# Reading an Interface, Swap by Swap: A Minibinder on an Insect Acetyltransferase

The target is a putative acetyltransferase from Hexapoda, the insects and their close relatives; the sequence shown may be one domain of it. All structures and outcomes here come from a structure prediction model, and no assay has measured any binding.

Target sequence: MERKVMKVPEITDFPPLPEKSLYQHLSHRERMVGGFPYTPFDTELTRMRRQARVLQRKFNDTVEDDVEGRREILRQLLSPDCRHNKIYIEPDFRCDYGVNITIGDNFQSNFNCVFLDCARITVGDNCLFGPNVQLYAGTHHIDSLTRQANDDYVETAYPIKIGDNCWLGGMAVVLPGVTIGNNVVVGTGAVVTKDVPDDCVVAGNPARVIRKMPPRTTVTPKKNATQ

Starting binder, 81 residues: SEEEEEMRRLIEEAEELLREIEEIGEFDYYYALFYVEVKFTVRRLAELFRSGKLPDLEAGIRFFRGAIEWLRKYKRALEES

Predicted complex (target, then binder):
């Protein structure tokens, strides 16, 4: 069996950053969800995270047989778009904002999942997450000088989308901007660094497709775009 | 305007480069974040331009020219790896 040797590209230049004139008219909340540089220390963002932490503490202090109490707290914490969905999450659960998280129907996750929802995190229907699944929508610039040069450029965030009928194994990590398709299995401990197509198993760090799965036809068709 | 037509051409070229890079399928862990940053900035600025909300057309053009140059280098590095 031939093993692929990982190679490092010879890119020595960092990509261009957008000039401030392109986003400086936006609030930091608008910058955050829009994929522009922002600071999390902004007053509005700080208030939002503080509110989300109150709800998370209440959720994480619930007892195991208080199923309806847990669901009610999640309805307040998460996006209202999913307030009618059956969502079961084992404590502890952590997120930054909560309101940027939309979870489909018939969701179950195990202990200690973390959704850093600095940008939208969307999970489809019928998904199962193992313990310690980590969804990271927020990130920092890799270059230390760039991180030091701009008080407003502390973070950027890019959305994570996970389709229907997915199983993410324990300790799986999903990086910013990743779209995982439908009917995907993510192996335990995998680090998903790029988009994953429908109907496969991915594993490893970085995660690679290791198996094709039979297609499943229960996925709701995409909503038609108005032309 | 001539600038608007130039921006449309630059957006189309950047989007094609993104599609081509996605087809290559090789992607190292440490450079994934550089690519994600460019990809989403291209998408966001293109959305703003197409909706008539891009606030600084000249800054947009400058960004896309730099992004295309960077994406071409990145694509070549992936093809050679």
């Amino acid at each position: 069996m031939e093993r692929k040797v990982m190679k490092v590209p010879e890119i020595t230049d960092f990509p261009p950053l957008p000039e401030k004139s392109l986003y400086q008219h936006l609030s930091h909340r608008e910058r955050m969800v829009g994929g522009f540089p922002y600071t999390p220390f902004d007053t509005e963002l700080t208030r939002m995270r503080r509110q989300a932490r109150v709800l998370q503490r209440k959720f994480n202090d619930t007892v195991e047989d208080d199923v309806e109490g847990r669901r009610e707290i999640l309805r307040q914490l998460l996006s209202p778009d999913c307030r009618h969905n059956k969502i079961y999450i084992e404590p502890d659960f952590r997120c930054d904002y909560g309101v940027n998280i939309t979870i489909g129907d018939n969701f179950q996750s195990n202990f200690n999942c973390v959704f850093l929802d600095c940008a939208r995190i969307t999970v489809g229907d019928n998904c199962l997450f193992g313990p310690n699944v980590q969804l990271y929508a927020g990130t920092h610039h890799i270059d230390s000088l760039t991180r030091q040069a701009n008080d407003d450029y502390v973070e950027t965030a890019y959305p994570i989308k996970i389709g229907d009928n997915c199983w993410l194994g324990g300790m799986a990590v999903v990086l910013p901007g990743v779209t995982i398709g439908n009917n995907v299995v993510v192996g335990t401990g995998a680090v998903v660094t790029k988009d994953v197509p429908d109907d496969c198993v991915v594993a490893g760090n970085p995660a690679r497709v290791i198996r094709k799965m039979p297609p499943r036809t229960t996925v709701t068709p995409k909503k038609n775009a108005t032309q | 305007s001539e600038e608007e037509e130039e921006m449309r051409r630059l957006i189309e070229e950047a989007e094609e480069l993104l599609r081509e890079i996605e087809e290559i399928g090789e992607f190292d862990y440490y450079y994934a974040l550089f690519y994600v940053e460019v990809k989403f900035t291209v998408r966001r600025l293109a959305e703003l331009f197409r909706s008539g909300k891009l606030p600084d057309l000249e800054a947009g053009i400058r960004f896309f020219r730099g992004a295309i140059e960077w994406l071409r280098k990145y694509k070549r590095a992936l093809e050679e790896s």

The starting binder sits on the target mainly through two helices. Along helix 2, binder L33, F34, V36, F40, L45 and L48 pack on a largely greasy surface that includes target I142, Y158, P159, L22 and F36. Helix 3 adds F63 against target P16, L17 and P18, with charged residues around it: binder R62 pairs with target E19, and binder K73 with target D13. Between these helices, a loop places binder P55 and D56 near target S21, L22 and H25. An earlier loop, around binder F27, meets target T193 and K194.

In each round, swaps are made on the running best, the strongest design so far by prediction.

## 1. Binder positions 55 and 59

Q: What do P55→N, in the loop before helix 3, and A59→V, in helix 3, do together?

A: The modelled interaction gets weaker, so the start remains the running best. P55 packs on target L22 and H25; N55 gives that up for a hydrogen bond to the backbone of target S21. V59 still packs on target E19 and L22, as A59 does, but neighbouring D56 loses its hydrogen bond to S21. A likely reason is that polar asparagine replaces greasy packing here.

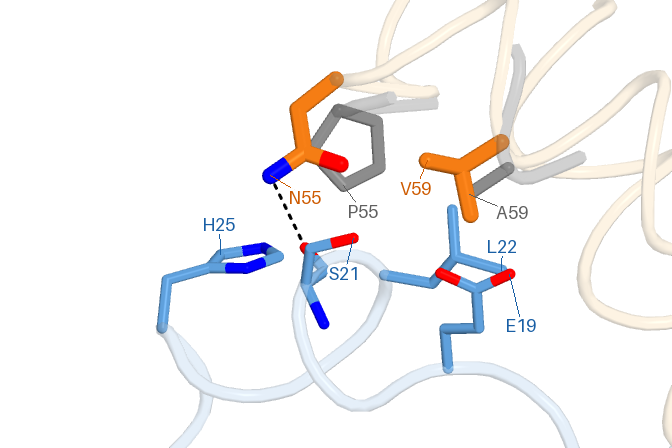
Close-up of P55→N and A59→V, with the old side chains gray, the new ones orange, and target E19, S21, L22 and H25 blue. Throughout, dashed lines are the polar contacts of just the one model drawn; the text counts only contacts that most of the models share.

## 2. Binder positions 45 and 66

Q: How does the design respond to L45→Y in helix 2 plus G66→A in helix 3?

A: It loses ground: the modelled interaction gets weaker, and neither swap is kept. Yet both sites gain contact. Y45 keeps target L22 and F36 and adds P18, while A66 now packs on target P16. Elsewhere, binder K39 loses its salt bridge with target D195, and that lost charge pair may be part of the cost.

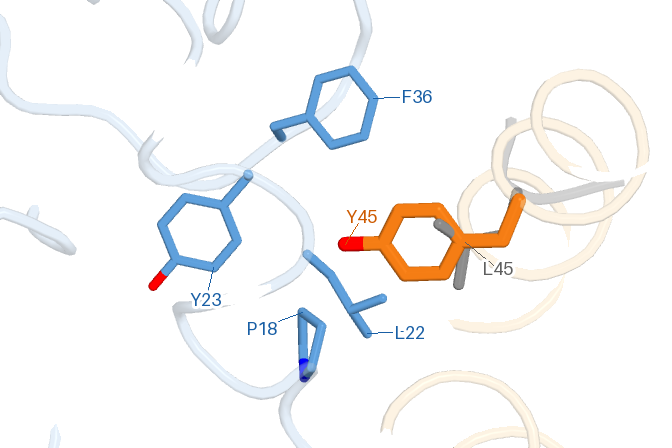
Close-up of L45→Y, with target P18, L22, Y23 and F36 drawn.

## 3. Binder positions 40 and 67

Q: What follows from F40→P in helix 2 and A67→L in helix 3?

A: The modelled interaction gets weaker, and the running best is unchanged. F40 packs on target Y158, P159 and G177, but P40 reaches only Y158. L67 does gain packing on target P16. Proline is smaller than phenylalanine and has no aromatic ring, which probably explains the thinner contact at position 40.

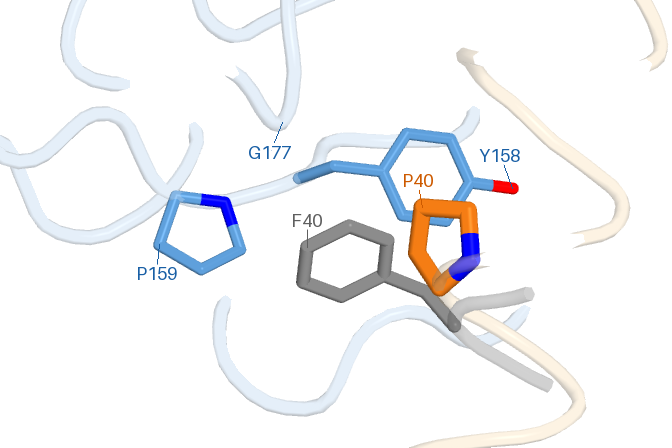
Close-up of F40→P, with target Y158, P159 and G177 drawn.

## 4. Binder positions 26 and 44

Q: Can E26→R, in the loop before helix 2, and R44→M, within that helix, be combined?

A: Not profitably, by this prediction: the modelled interaction gets weaker and both swaps are dropped. M44 keeps the packing of R44 on target F36 and adds G34. Position 26 makes only slight contact with target K194 before and after, but its charge flips from negative to positive. Like charges near K194 may hurt, though the contacts give only a thin clue.

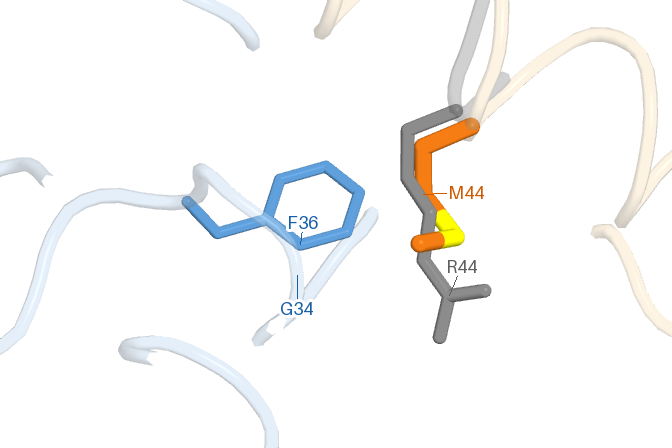
Close-up of R44→M, with target G34 and F36 drawn.

## 5. Binder positions 28 and 62

Q: What is the effect of D28→I, in the loop before helix 2, with R62→Y in helix 3?

A: Once more the modelled interaction gets weaker, and the start stays in front. I28 gains packing on target P9, which D28 hardly meets. R62, however, holds a salt bridge with target E19, and Y62 leaves little contact there. Tyrosine carries no positive charge to pair with E19, a plausible reason for the loss.

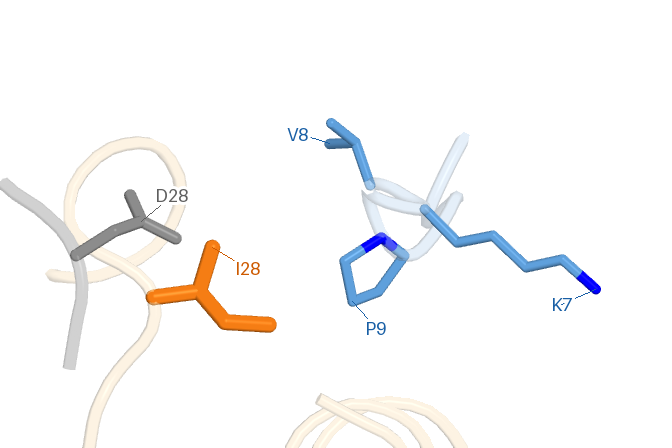
Close-up of D28→I, with target K7, V8 and P9 drawn.

## 6. Binder positions 59 and 77

Q: What happens when helix 3 takes A59→L and A77→V?

A: The modelled interaction gets much weaker, and the running best stands. L59 still packs on target E19 and L22, and position 77 has no steady target contact either way. Nearby, binder L54 lets go of target L22, and D56 loses its hydrogen bond to target S21. The bulk of leucine may disturb this neighbourhood, although A77→V is not ruled out as a cause.

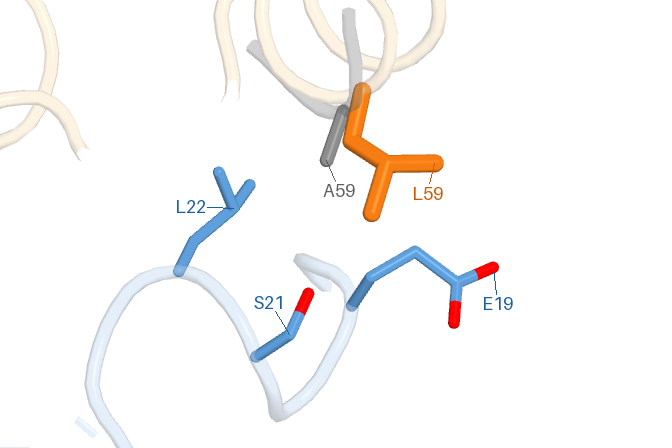
Close-up of A59→L, with target E19, S21 and L22 drawn.

## 7. Binder positions 40 and 48

Q: Does helix 2 accept two tyrosines, F40→Y and L48→Y?

A: It does, with the modelled interaction essentially unchanged; the running best is kept as it was. Y40 holds target Y158, P159 and G177 and adds a hydrogen bond to the G177 backbone. Y48 packs on target F36, just as L48 does. Tyrosine keeps the aromatic ring of phenylalanine, which probably helps position 40 tolerate the change.

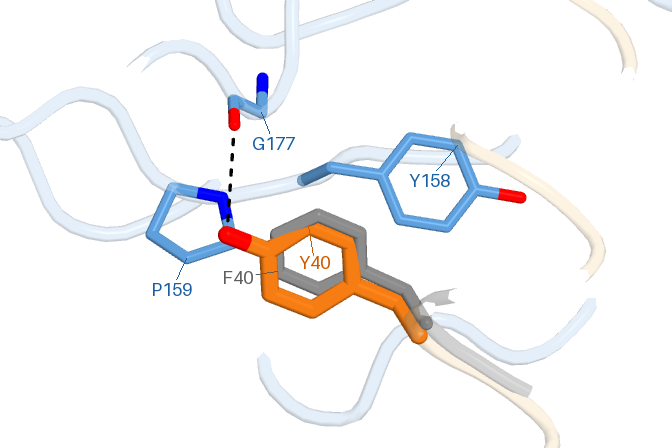
Close-up of F40→Y, with target Y158, P159 and G177 drawn.

## 8. Binder positions 33 and 36

Q: How much do L33→A and V36→I, both in helix 2, matter?

A: Very little: the modelled interaction stays about level, and neither swap is carried forward. L33 packs on target I142, whereas the small A33 has no steady target contact. I36 keeps the packing of V36 on target Y158. Binder Y30 now packs on I142, which may make up for the lost leucine.

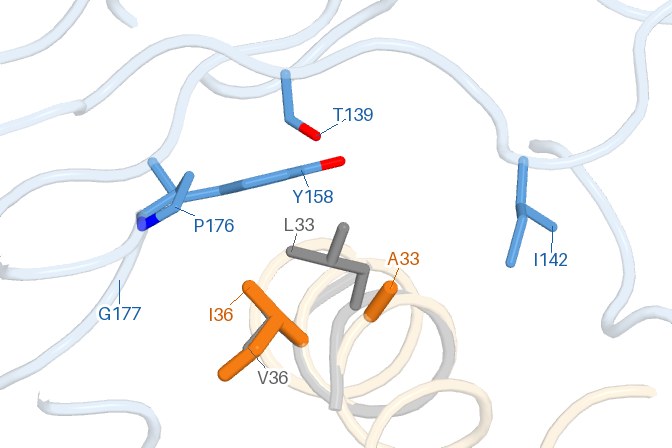
Close-up of L33→A and V36→I, with target T139, I142, Y158, P176 and G177 drawn.

## 9. Binder positions 34 and 37

Q: What do F34→E and E37→H bring to helix 2?

A: The modelled interaction gets stronger, and this pair becomes the running best. E34 keeps target P15 and I142 but gives up F14. E37 hardly touches the target, while H37 packs on P15 and L17 and hydrogen-bonds to target Y158 and the P16 backbone. Those new polar contacts are a reasonable explanation, but the pair is not separated here.

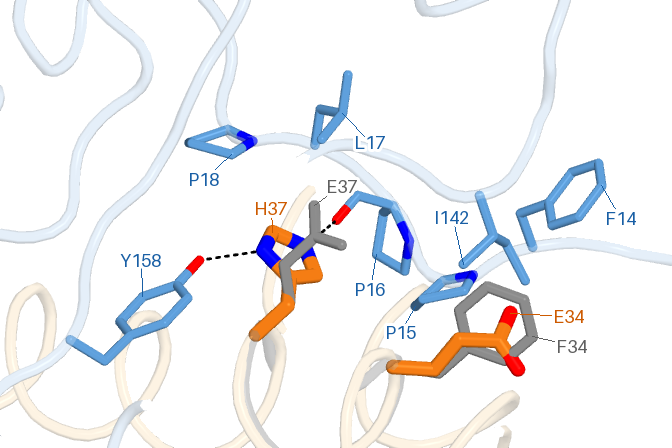
Close-up of F34→E and E37→H, with target F14, P15, P16, L17, P18, I142 and Y158 drawn.

## 10. Binder positions 37 and 59

Q: Starting from E34 and H37, what do H37→I and A59→H do?

A: The modelled interaction gets weaker, so H37 and A59 both stay. I37 packs on target Y158 but loses the hydrogen bonds to Y158 and the P16 backbone, along with packing on P15 and L17. H59 keeps target E19 and L22 and adds a hydrogen bond to S21. Isoleucine's side chain cannot hydrogen-bond, which may account for part of the drop.

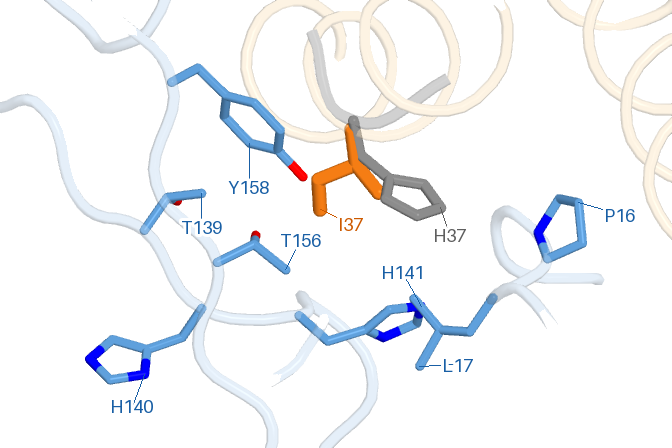
Close-up of H37→I, with target P16, L17, T139, H140, H141, T156 and Y158 drawn.

## 11. Binder positions 27 and 65

Q: What comes of F27→G, in the loop before helix 2, and R65→K, in helix 3?

A: The modelled interaction gets stronger, and both swaps enter the running best. F27 packs on target K194; G27 has no steady target contact, and position 65 has none before or after. Next door, D28 now forms salt bridges with target K194 and R208. Opposite charges suit that spot, but whether they drive the gain is uncertain.

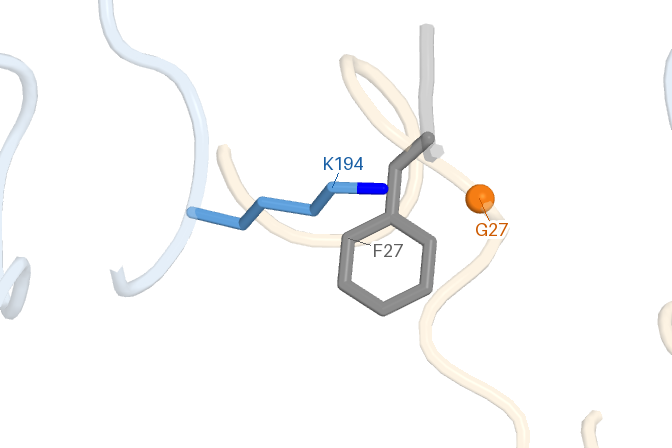
Close-up of F27→G, with target K194 drawn.

## 12. Binder positions 60 and 63

Q: Are G60→A and F63→Y, both in helix 3, tolerated?

A: Yes, the modelled interaction holds about steady, and the running best does not change. A60 grazes target L22 much as G60 does. Y63 keeps all the packing of F63 on target P16, L17 and P18, probably because the aromatic ring remains. Further off, D28 loses its salt bridge with target K194 and Y29 its hydrogen bond to target N205, without a clear penalty.

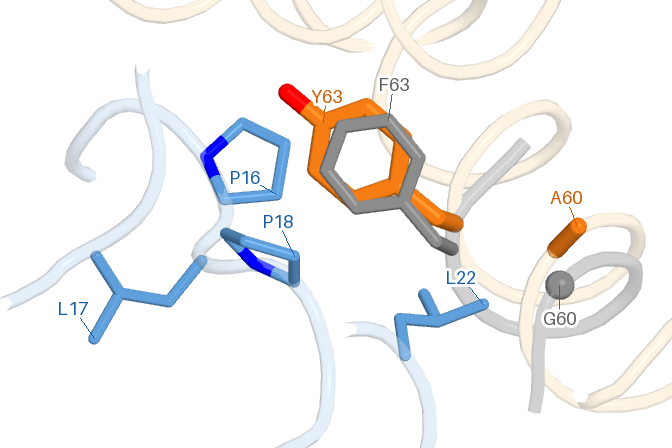
Close-up of G60→A and F63→Y, with target P16, L17, P18 and L22 drawn.

## 13. Binder positions 44 and 59

Q: What do R44→L in helix 2 and A59→V in helix 3 do as a pair?

A: The modelled interaction gets much weaker, and both swaps are rejected. Yet L44 still packs on target F36, and V59 on target E19 and L22. D28 loses its salt bridges with target K194 and R208, while H37 regains contact with P16 and L17. These contacts do not explain so large a drop.

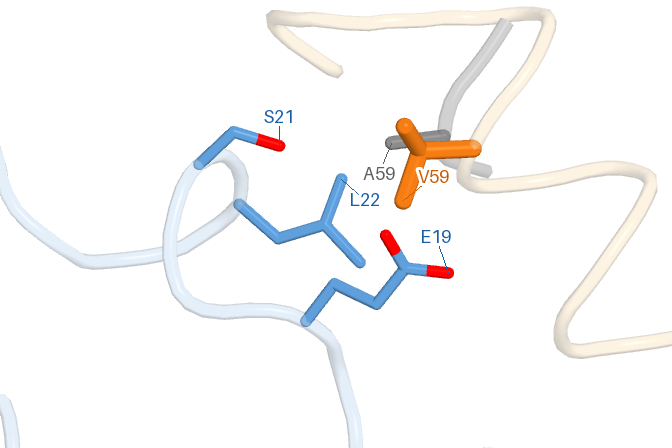
Close-up of A59→V, with target E19, S21 and L22 drawn.

## 14. Binder positions 33 and 63

Q: How do L33→M in helix 2 and F63→L in helix 3 fare?

A: The modelled interaction gets weaker, leaving the running best in place. M33 gives up target I142 for a slight touch on T139. L63 keeps target P16 and P18 but loses L17. Leucine lacks phenylalanine's aromatic ring, a possible reason for the poorer packing, though the two swaps cannot be judged apart.

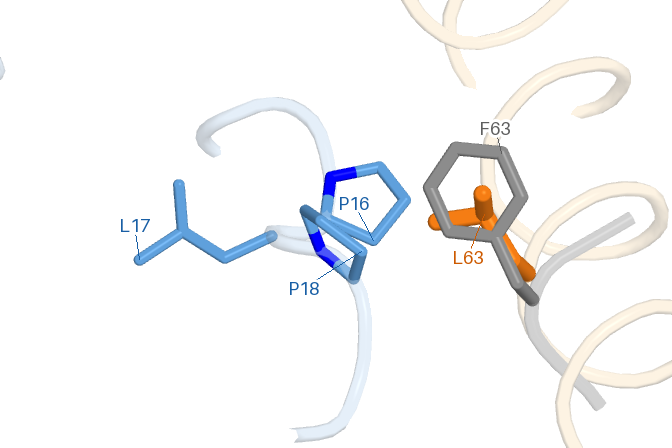
Close-up of F63→L, with target P16, L17 and P18 drawn.

## 15. Binder positions 31 and 34

Q: Does helix 2 need Y31 and E34, or will Y31→Q plus E34→A serve?

A: They serve about equally well: the modelled interaction shows no clear change, and the running best keeps Y31 and E34. Q31 only grazes target K194, where Y31 packs, and A34 keeps P15 but loses I142. D28 drops its salt bridges with target K194 and R208, while E26 gains one with R208. One negative charge may stand in for another.

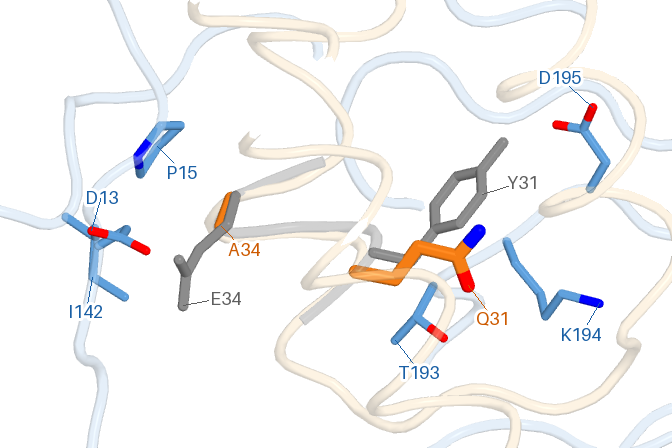
Close-up of Y31→Q and E34→A, with target D13, P15, I142, T193, K194 and D195 drawn.

## 16. Binder positions 29 and 62

Q: What is the result of Y29→M in helix 2 and R62→E in helix 3?

A: The modelled interaction gets weaker, and the running best stays. Y29 packs on target L175, T193, N205 and P206 and hydrogen-bonds to N205; M29 has no steady target contact. R62 pairs with target E19, but E62 sets a like charge beside it. Either loss could contribute.

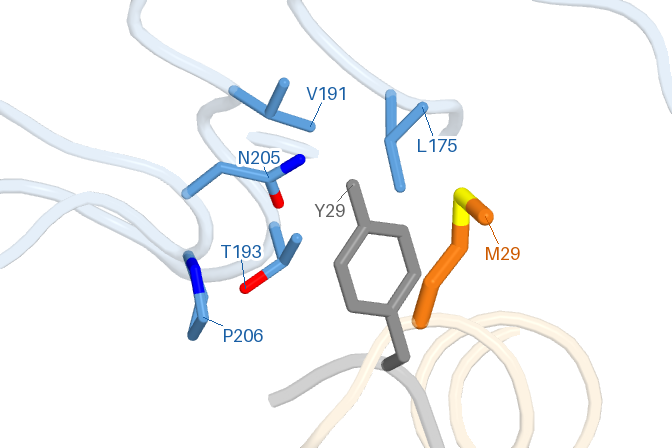
Close-up of Y29→M, with target L175, V191, T193, N205 and P206 drawn.

## What this target wants from a binder

The best design by prediction carries F27→G, F34→E, E37→H and R65→K.

Final binder: SEEEEEMRRLIEEAEELLREIEEIGEGDYYYALEYVHVKFTVRRLAELFRSGKLPDLEAGIRFFKGAIEWLRKYKRALEES

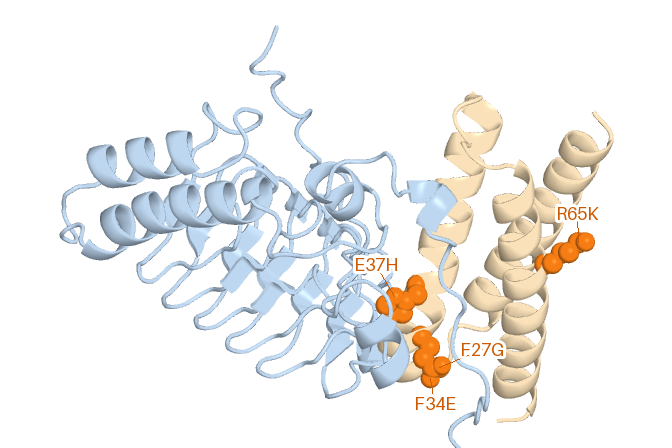
The whole final complex, with the target pale blue, the binder pale orange, and the side chains that differ from the start as orange spheres.

The predictions favor aromatic side chains at binder 40, against target Y158, P159 and G177, and at binder 63, against target P16, L17 and P18. Phenylalanine and tyrosine both appear acceptable at these sites, while proline at 40 and leucine at 63 come in weaker pairs. Y29 is worth keeping for its reach across target L175, T193, N205 and P206.

At binder 37, histidine is favored for its polar contact with target Y158. At binder 62, a positive charge suits target E19, and both replacements tried, tyrosine and glutamate, belong to weaker designs. Binder 59 looks best left as small alanine: valine, leucine and histidine all appear in losing pairs, twice with large drops, though never alone. R44 also looks safer kept, with similar doubt.

Some positions seem forgiving. Binder 34 accepts alanine in place of glutamate with little predicted change, at least alongside Y31→Q. Near target K194 and R208, negative charge makes chemical sense, but D28's salt bridges come and go without always changing the outcome. The predictions favor glycine at 27, though its swap is never tested apart from R65→K. The broad advice is to keep the aromatic packing and the matched charges, and to avoid extra bulk at 59. More contacts alone do not promise a stronger predicted interaction.